# Fitting a minibinder to a mixed nonpolar and charged surface

A site that mixes aromatic and aliphatic side chains with charged ones poses a double problem: a binder must cover the nonpolar surface without stranding charges away from water. Such a site, on a histidine phosphatase family protein from Holdemania massiliensis, was the target of a 73-residue minibinder. All structures and outcomes here came from computation, and none was measured.

Target sequence: MSLFRYVFVRHGFSYGNQEHLLAGHTDVSLTDWGRAELRRLRRSCAYPQTQRYYSSDLSRCTETFHILYDGKAELNGLLPQFREINFGDLENKSEIDPSAAYFFRRWLQGQTIGKAETLPQFQKRIHDALHTLTFDLLQNQINSATLVTHCGVIRAVRMLLEQRGPEDFFKIDAPNGLGYILDLEVAGDRLTLLSCRPLIPYPETALPDLC

Starting binder: MTKEELIEKGKEFAELPFKGKKEGGEELMKALDSTDLSEKQKDKIRKLIKLYQKRPKSDPLSFLIKLTYFVDN

Backbone model:
């Protein structure tokens, strides 16, 4: 029985977020506002230190890591297996267009829509990526890691560890630049969630959360 | 009013800032009344609009997923 801590961080505000796009595997970058917000969060949010640091290989994630951890840590690797959902033909389409809503209704049922990665395929990718990383690190006597990744990935990890069904996918929130501290018990080949705590900015420096 | 027109107005509502959602939700409910949807569908959609009027964060995708489901069922 081993303990493991993950710190999952969602990338900062990107052009995909600004334009309400399904970015997926498309390599969109952070906006200037996104970079500035990450610098503010670095000062106002306690990001726990961990023994290893990883990022999705998409630039919005690597850029987020460098801004948040400049002078504090260096990446131990880039992990393409922790990329966002591959939306296929819907990449760069508007997430607020009704066609996106119809896509996600079918997708949540596990249906295949064009070349998009299905929910079961995505869940399997994230499950296998999480297990492989956790056990590889434990074999090297490493029991904590930070991963800068995407909203869908954080949702999938939490669904897996909390044993939640597809109907909960959109109930899990991960604000840009923030995320979760997950403490796990590792026994055999099973990961069990012990606690899930959100990363929270200090209240005095927090911006209004009204939109 | 068609289903497509209702959904487009739903998108506009869901994109409103929080302070505009009370008035925007009332406008969307008026539009809903002029559709040929069943009263059961209309009741579900009214409850959805009222729920999202009270949410401080904008979440257009989540709203539209539920709205389009109720429009179709």
């Amino acid at each position: 029985m081993s303990l493991f801590r993950y710190v999952f961080v969602r990338h900062g505000f990107s052009y995909g977020n600004q334009e309400h796009l399904l970015a997926g595997h498309t390599d969109v970058s952070l906006t200037d506002w996104g970079r500035a917000e990450l610098r503010r969060l670095r000062r106002s949010c306690a990001y726990p230190q961990t023994q290893r640091y990883y990022s999705s290989d998409l630039s919005r994630c690597t850029e987020t890591f460098h801004i948040l951890y400049d002078g504090k840590a260096e990446l131990n690797g880039l992990l393409p297996q922790f990329r966002e959902i591959n939306f296929g033909d819907l990449e760069n389409k508007s997430e607020i267009d009704p066609s996106a809503a119809y896509f996600f209704r079918r997708w949540l049922q596990g249906q295949t829509i064009g070349k998009a990665e299905t929910l079961p395929q995505f869940q399997k990718r994230i499950h296998d990526a999480l297990h492989t990383l956790t056990f590889d690190l434990l074999q090297n006597q490493i029991n904590s890691a930070t991963l800068v990744t995407h909203c869908g990935v954080i949702r999938a990890v939490r669904m897996l560890l909390e044993q939640r069904g597809p109907e909960d996918f959109f109930k899990i929130d991960a604000p840009n630049g923030l995320g979760y501290i997950l403490d796990l018990e590792v026994a055999g080949d099973r990961l069990t969630l012990l606690s899930c705590r959100p990363l929270i900015p200090y209240p005095e420096t927090a911006l209004p959360d009204l939109c | 009013m068609t289903k497509e027109e209702l959904i487009e107005k739903g998108k506009e509502f869901a994109e409103l800032p929080f302070k505009g959602k009370k008035e925007g939700g009332e406008e969307l409910m008026k539009a809903l009344d002029s559709t040929d949807l069943s009263e059961k569908q209309k009741d579900k959609i009214r409850k959805l609009i009222k729920l999202y009027q009270k949410r401080p964060k904008s979440d257009p995708l989540s709203f539209l997923i539920k709205l389009t489901y109720f429009v179709d069922n």

At the start, binder helix 4 lay against target Ile96, Ala100, Ala101, Tyr102, Phe104, Arg105 and Phe170, while helix 1 met target Ile96 and Pro98. The loop preceding helix 4 reached target Asp173. Each mutant was compared with the parent sequence, the best design up to that point, and only improvements were carried forward.

## 1. L61F/Y69Q

In binder helix 4, Leu61 sat against target Ala100, Phe104 and Phe170, and Tyr69 against target Arg105. The mutant was predicted to bind worse. It could not be placed reliably. A rigid ring may have fitted the leucine's space poorly, but the two effects were not separated.

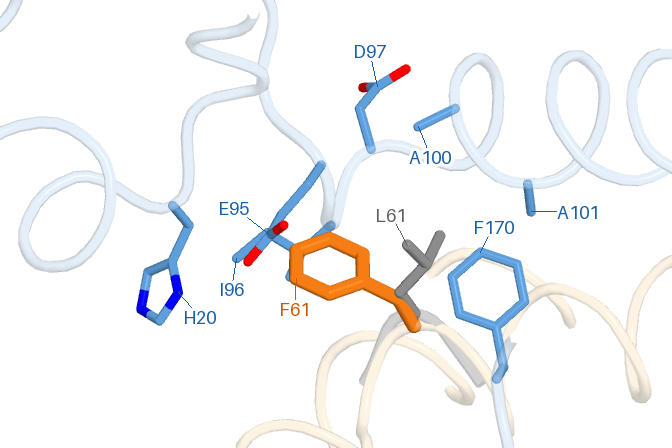
L61F overlaid on the parent's pose, with the old side chain gray, the new one orange and target residues, including Ala100 and Phe170, blue. Throughout, dashed lines are the polar contacts of just the one model drawn; only those that persist from model to model count as bonds in the text.

## 2. R55K/K57H

In the binder's loop, Arg55 had no lasting partner, while Lys57 formed a salt bridge with target Asp173. This pair was computed to be favorable and entered the parent sequence. Lys55 remained free, and His57 rested against target Pro175. Ring contact may have been worth more than an exposed ion pair, although neither substitution was tested alone.

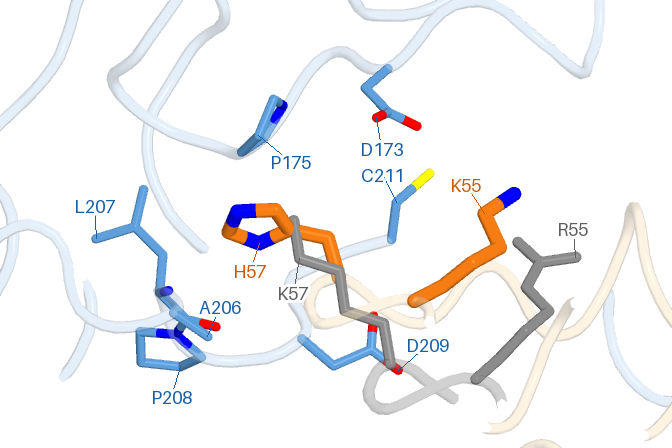
R55K/K57H with target Asp173 and Pro175.

## 3. T68F

Thr68, on binder helix 4, touched target Tyr102 and hydrogen-bonded to target Arg105. The result was a predicted loss. The phenylalanine met target Pro98 and Ala101 instead, the binder shifted, and its Leu61 left target Ala100. The ring probably needed too much room, and it offered no hydroxyl.

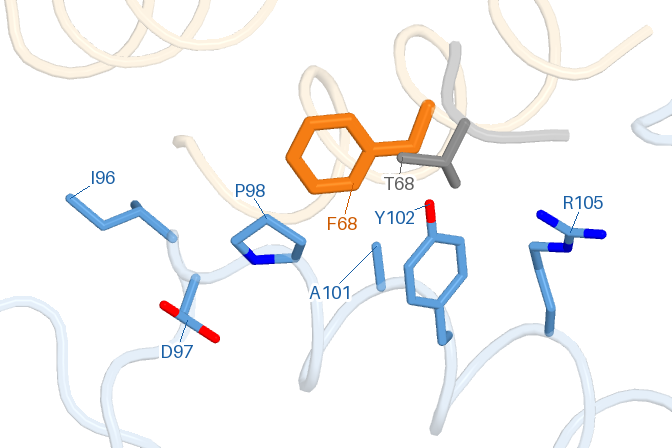
T68F among target Pro98, Ala101, Tyr102 and Arg105.

## 4. S58Y/L64W

Binder Ser58, in the loop, made no consistent contact, whereas Leu64 in helix 4 leaned on target Ile96. Predicted binding was far worse, and no dependable arrangement emerged. Both side chains grew considerably, so crowding was a plausible cause.

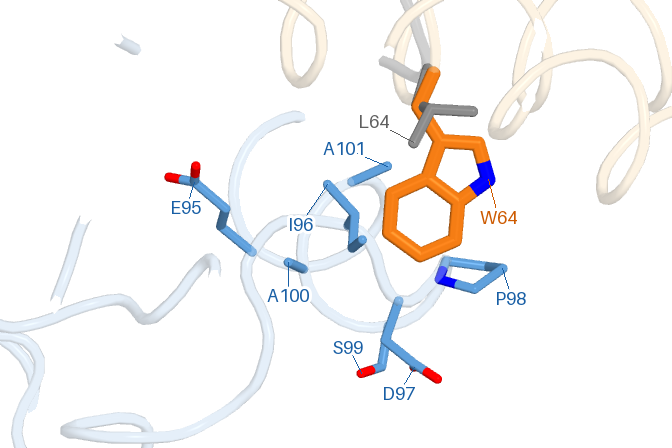
L64W superimposed on the parent's pose, near target Ile96 and Pro98.

## 5. L61S/Y69W

Binder Leu61 occupied the patch formed by target Ala100, Phe104 and Phe170, and binder Tyr69 lay along target Arg105. The combination was computed to be strongly unfavorable. The binder's placement became uncertain. Serine would have left much of that patch uncovered, though the bulky tryptophan may also have contributed.

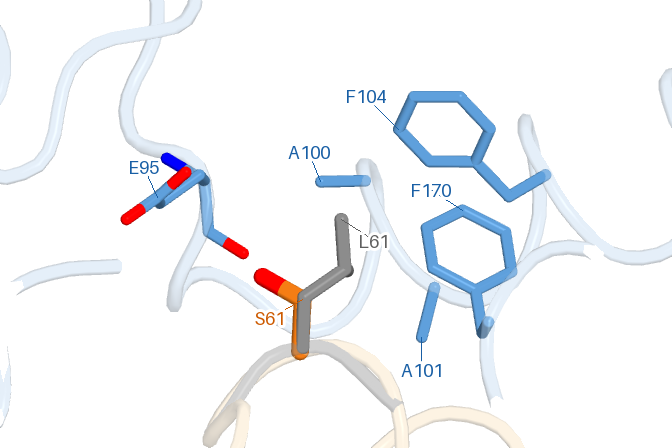
L61S laid onto the parent's pose, with target Ala100, Phe104 and Phe170.

## 6. S58N/S62E

Of these binder serines, only Ser62 in helix 4 had a regular partner, target Phe170. The mutant was predicted to bind worse, and its contacts could not be assigned. A long, charged glutamate may have suited the aromatic neighbor poorly, but the asparagine could not be excluded.

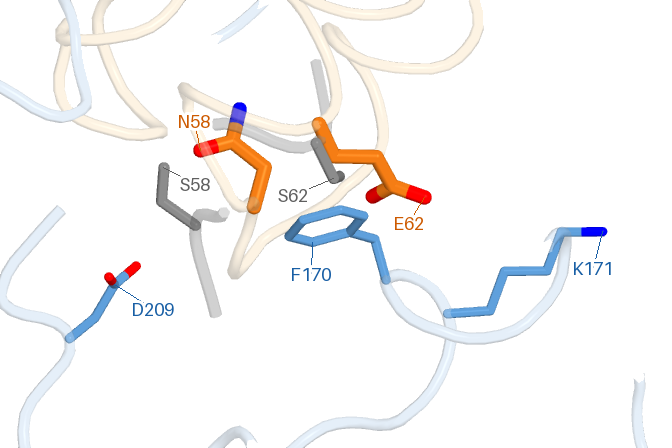
S58N/S62E with target Phe170, Lys171 and Asp209.

## 7. P56V/Y69Q

Pro56 in the binder's loop had no persistent contact, and Tyr69 rested on target Arg105. Predicted binding was essentially unchanged, so the parent sequence stayed. Val56 found no partner, and Gln69 still reached the arginine. Position 69 apparently did not require a ring, which cast suspicion on L61F in the first mutant.

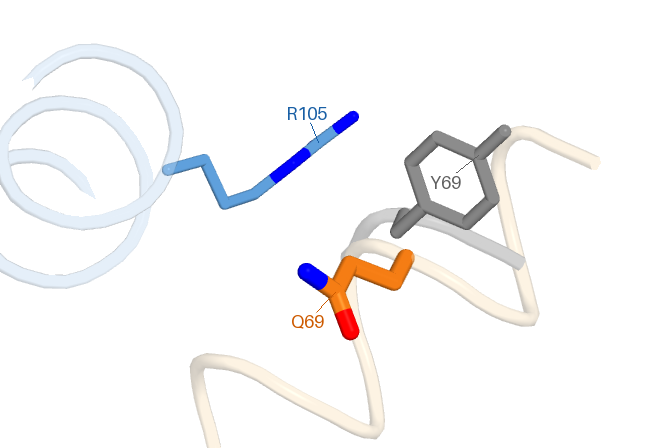
Y69Q beside target Arg105.

## 8. K66Q

Lys66, on binder helix 4, did not steadily engage the target. Glutamine brought a predicted gain and was kept. It grazed target Phe170 and Lys171, while binder Ser62 acquired a hydrogen bond to target Arg155. Removing a positive charge near that target lysine may have let the helix settle more comfortably.

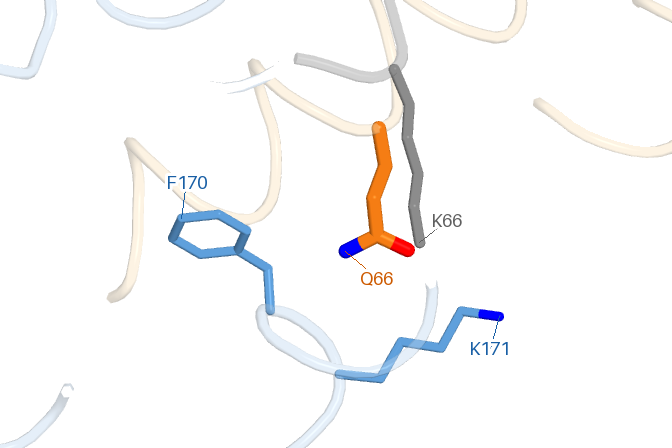
K66Q near target Phe170 and Lys171.

## 9. D59K/L61F

Asp59 in the binder's loop paired with target Arg155, though it also lay near the like charge of target Asp173. Binder Leu61 contacted target Glu95, Ala100 and Phe104. A large predicted loss followed, with no trustworthy model of the complex. The lysine would probably have been repelled by the arginine, compounding any misfit of the phenylalanine.

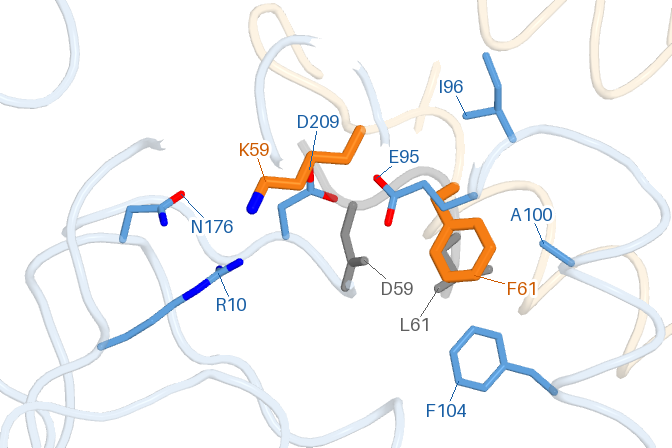
D59K/L61F with target Arg10, Glu95, Ala100 and Phe104.

## 10. P60L

Pro60, at the start of binder helix 4, sat against target Ile96. This single substitution was computed to be highly unfavorable. With the binding mode unresolved, contacts offered no explanation. Since leucine is also nonpolar, proline's compact shape or backbone restraint was probably what mattered.

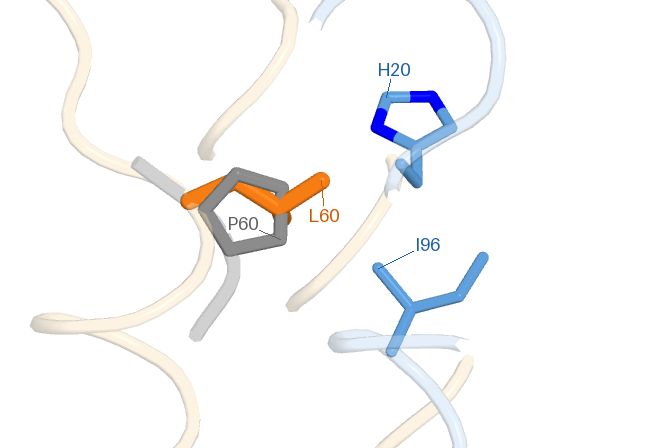
P60L near target His20 and Ile96.

## 11. E15I

Glu15 on binder helix 1 lay against target Ile96. The mutant was predicted to bind better and became the parent sequence. Ile15 kept that contact and added target His20, and binder Thr68 recovered a hydrogen bond to target Arg105. A branched hydrocarbon likely suited the target's isoleucine better than a carboxylate, which is costly to shield from water.

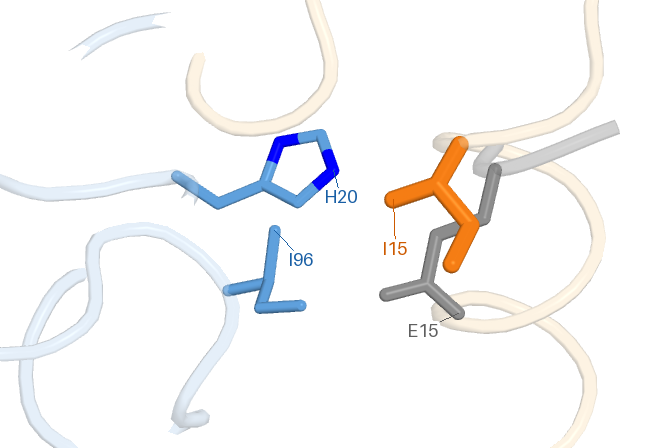
E15I with target His20 and Ile96.

## 12. P56Y/I65V

Binder Pro56 by now brushed target Pro208, while Ile65 in helix 4 contacted target Ala101, Phe104 and Phe170. Together the substitutions gave a predicted gain, and both were retained. Tyr56 skimmed target Ala206 through Asp209, and Val65 kept the old contacts except Phe104.

Elsewhere, binder Phe18 gained a backbone hydrogen bond to target Asp209, and binder His57 and Leu61 reached target Asp173 and Phe170, respectively. Binder Ser62 and Thr68 each lost a hydrogen bond. The interface seemed to have resettled, but the credit could not be divided.

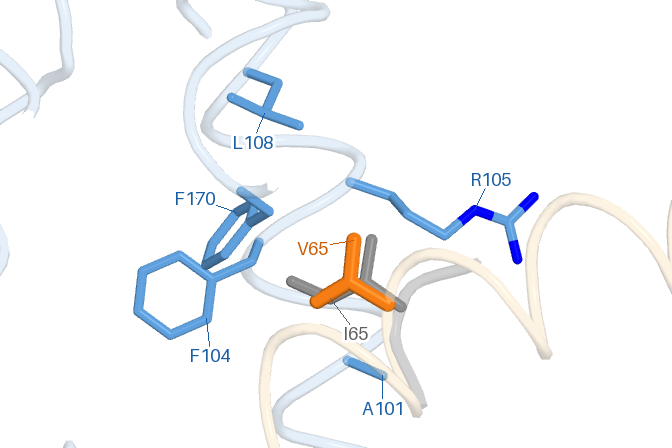
I65V facing target Ala101, Phe104 and Phe170.

## 13. Y56F

Binder Tyr56 lightly touched the target loop from Ala206 to Asp209. Removing its hydroxyl was computed to be about neutral, and tyrosine stayed. Phe56 sat more firmly on target Pro175, Leu207 and Leu210. Binder Ser62 regained its hydrogen bond to the backbone of target Phe170, while binder Phe18 lost its bond to target Asp209, so the changes may have cancelled.

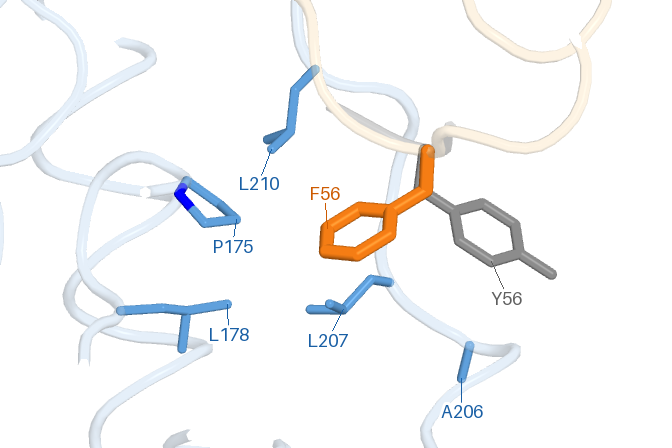
Y56F among target Pro175, Leu207 and Leu210.

## 14. L61N

Binder Leu61 was surrounded by target Glu95, Ala100, Phe104 and Phe170. With asparagine there, the design was predicted to bind worse. The amide hydrogen-bonded to target Glu95 but gave up the nonpolar contacts, and binder Phe18 and His57 also lost interactions. New contacts elsewhere, including a salt bridge from binder Asp59 to target Arg10, apparently could not replace the buried hydrocarbon.

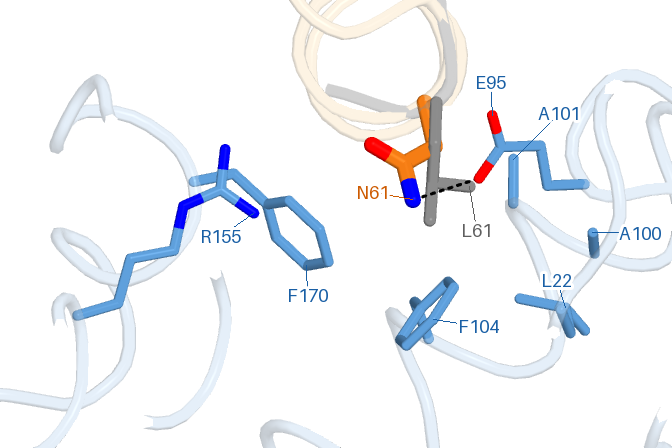
L61N with target Glu95, Ala100, Phe104 and Phe170.

## 15. Q66V

Binder Gln66 made glancing contact with target Phe170 and Lys171. Valine was computed to be unfavorable. It held neither contact, and binder Phe18 lost its packing against target Asp209. As lysine had also fared worse than glutamine, the position seemed to favor reach without positive charge.

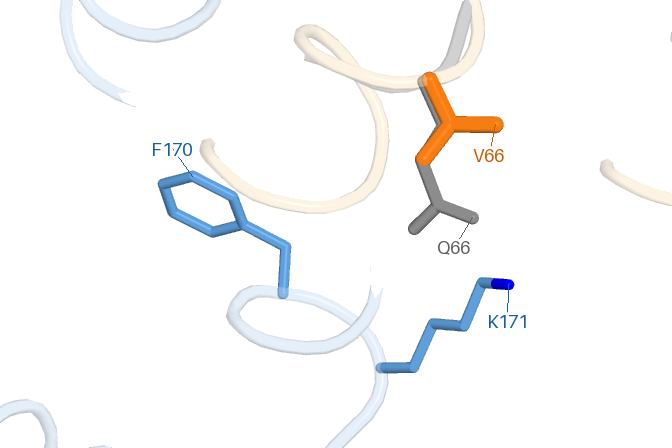
Q66V near target Phe170 and Lys171.

## 16. Y52R

Tyr52 on binder helix 3 just reached target Phe170. The substitution led to a predicted loss. Arg52 found no stable partner, binder Asp59 traded target Arg155 for Arg10, and binder Phe18 and His57 lost packing against target Asp209 and Asp173, respectively. The tyrosine may have supported the neighboring loop, or the added charge may have disturbed it.

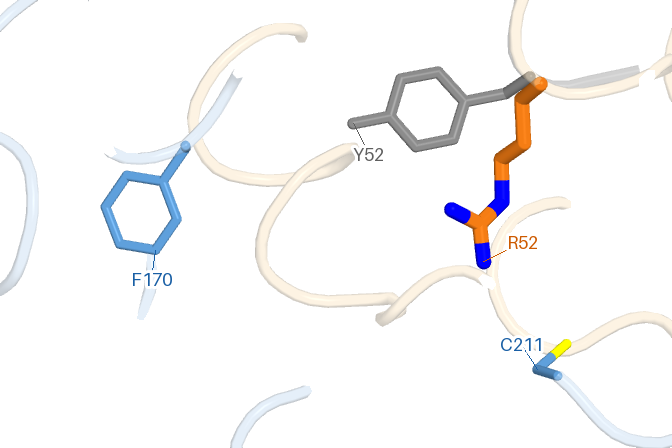
Y52R with target Phe170 and Cys211.

## What the target asked of a binder

The best design was mutant 12, carrying E15I/R55K/P56Y/K57H/I65V/K66Q. It was predicted to bind far better than the start, with a confidently modelled interface.

Final binder: MTKEELIEKGKEFAILPFKGKKEGGEELMKALDSTDLSEKQKDKIRKLIKLYQKKYHSDPLSFLVQLTYFVDN

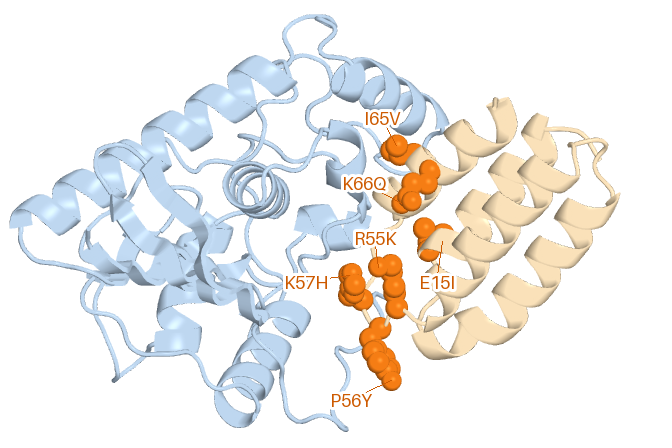
The final complex, with the target pale blue, the binder pale orange and side chains differing from the start as orange spheres.

The predictions favored a nonpolar center built from modest side chains. Binder Leu61 and Val65 covered the target patch around Ala100, Ala101, Phe104 and Phe170, while binder Ile15, Pro60 and Leu64 gathered around target Ile96.

Around that center, the favored design matched polar partners. Binder Asp59 and Ser62 engaged target Arg155, binder Lys55 and His57 met target Asp173, and binder Thr68 and Asp72 held target Arg105. Backbone hydrogen bonds linked binder Phe18 and Lys19 to target Asp209. On the binder, neutral glutamine did best at 66, tyrosine or phenylalanine served at 56, and 69 appeared to tolerate glutamine.

The predictions argued against replacing binder Pro60, making position 61 polar, or putting phenylalanine at 68 or arginine at 52. Less certainly, since the evidence came from double mutants, they also disfavored aromatic bulk at 61 or 64, lysine at 59 and glutamate at 62.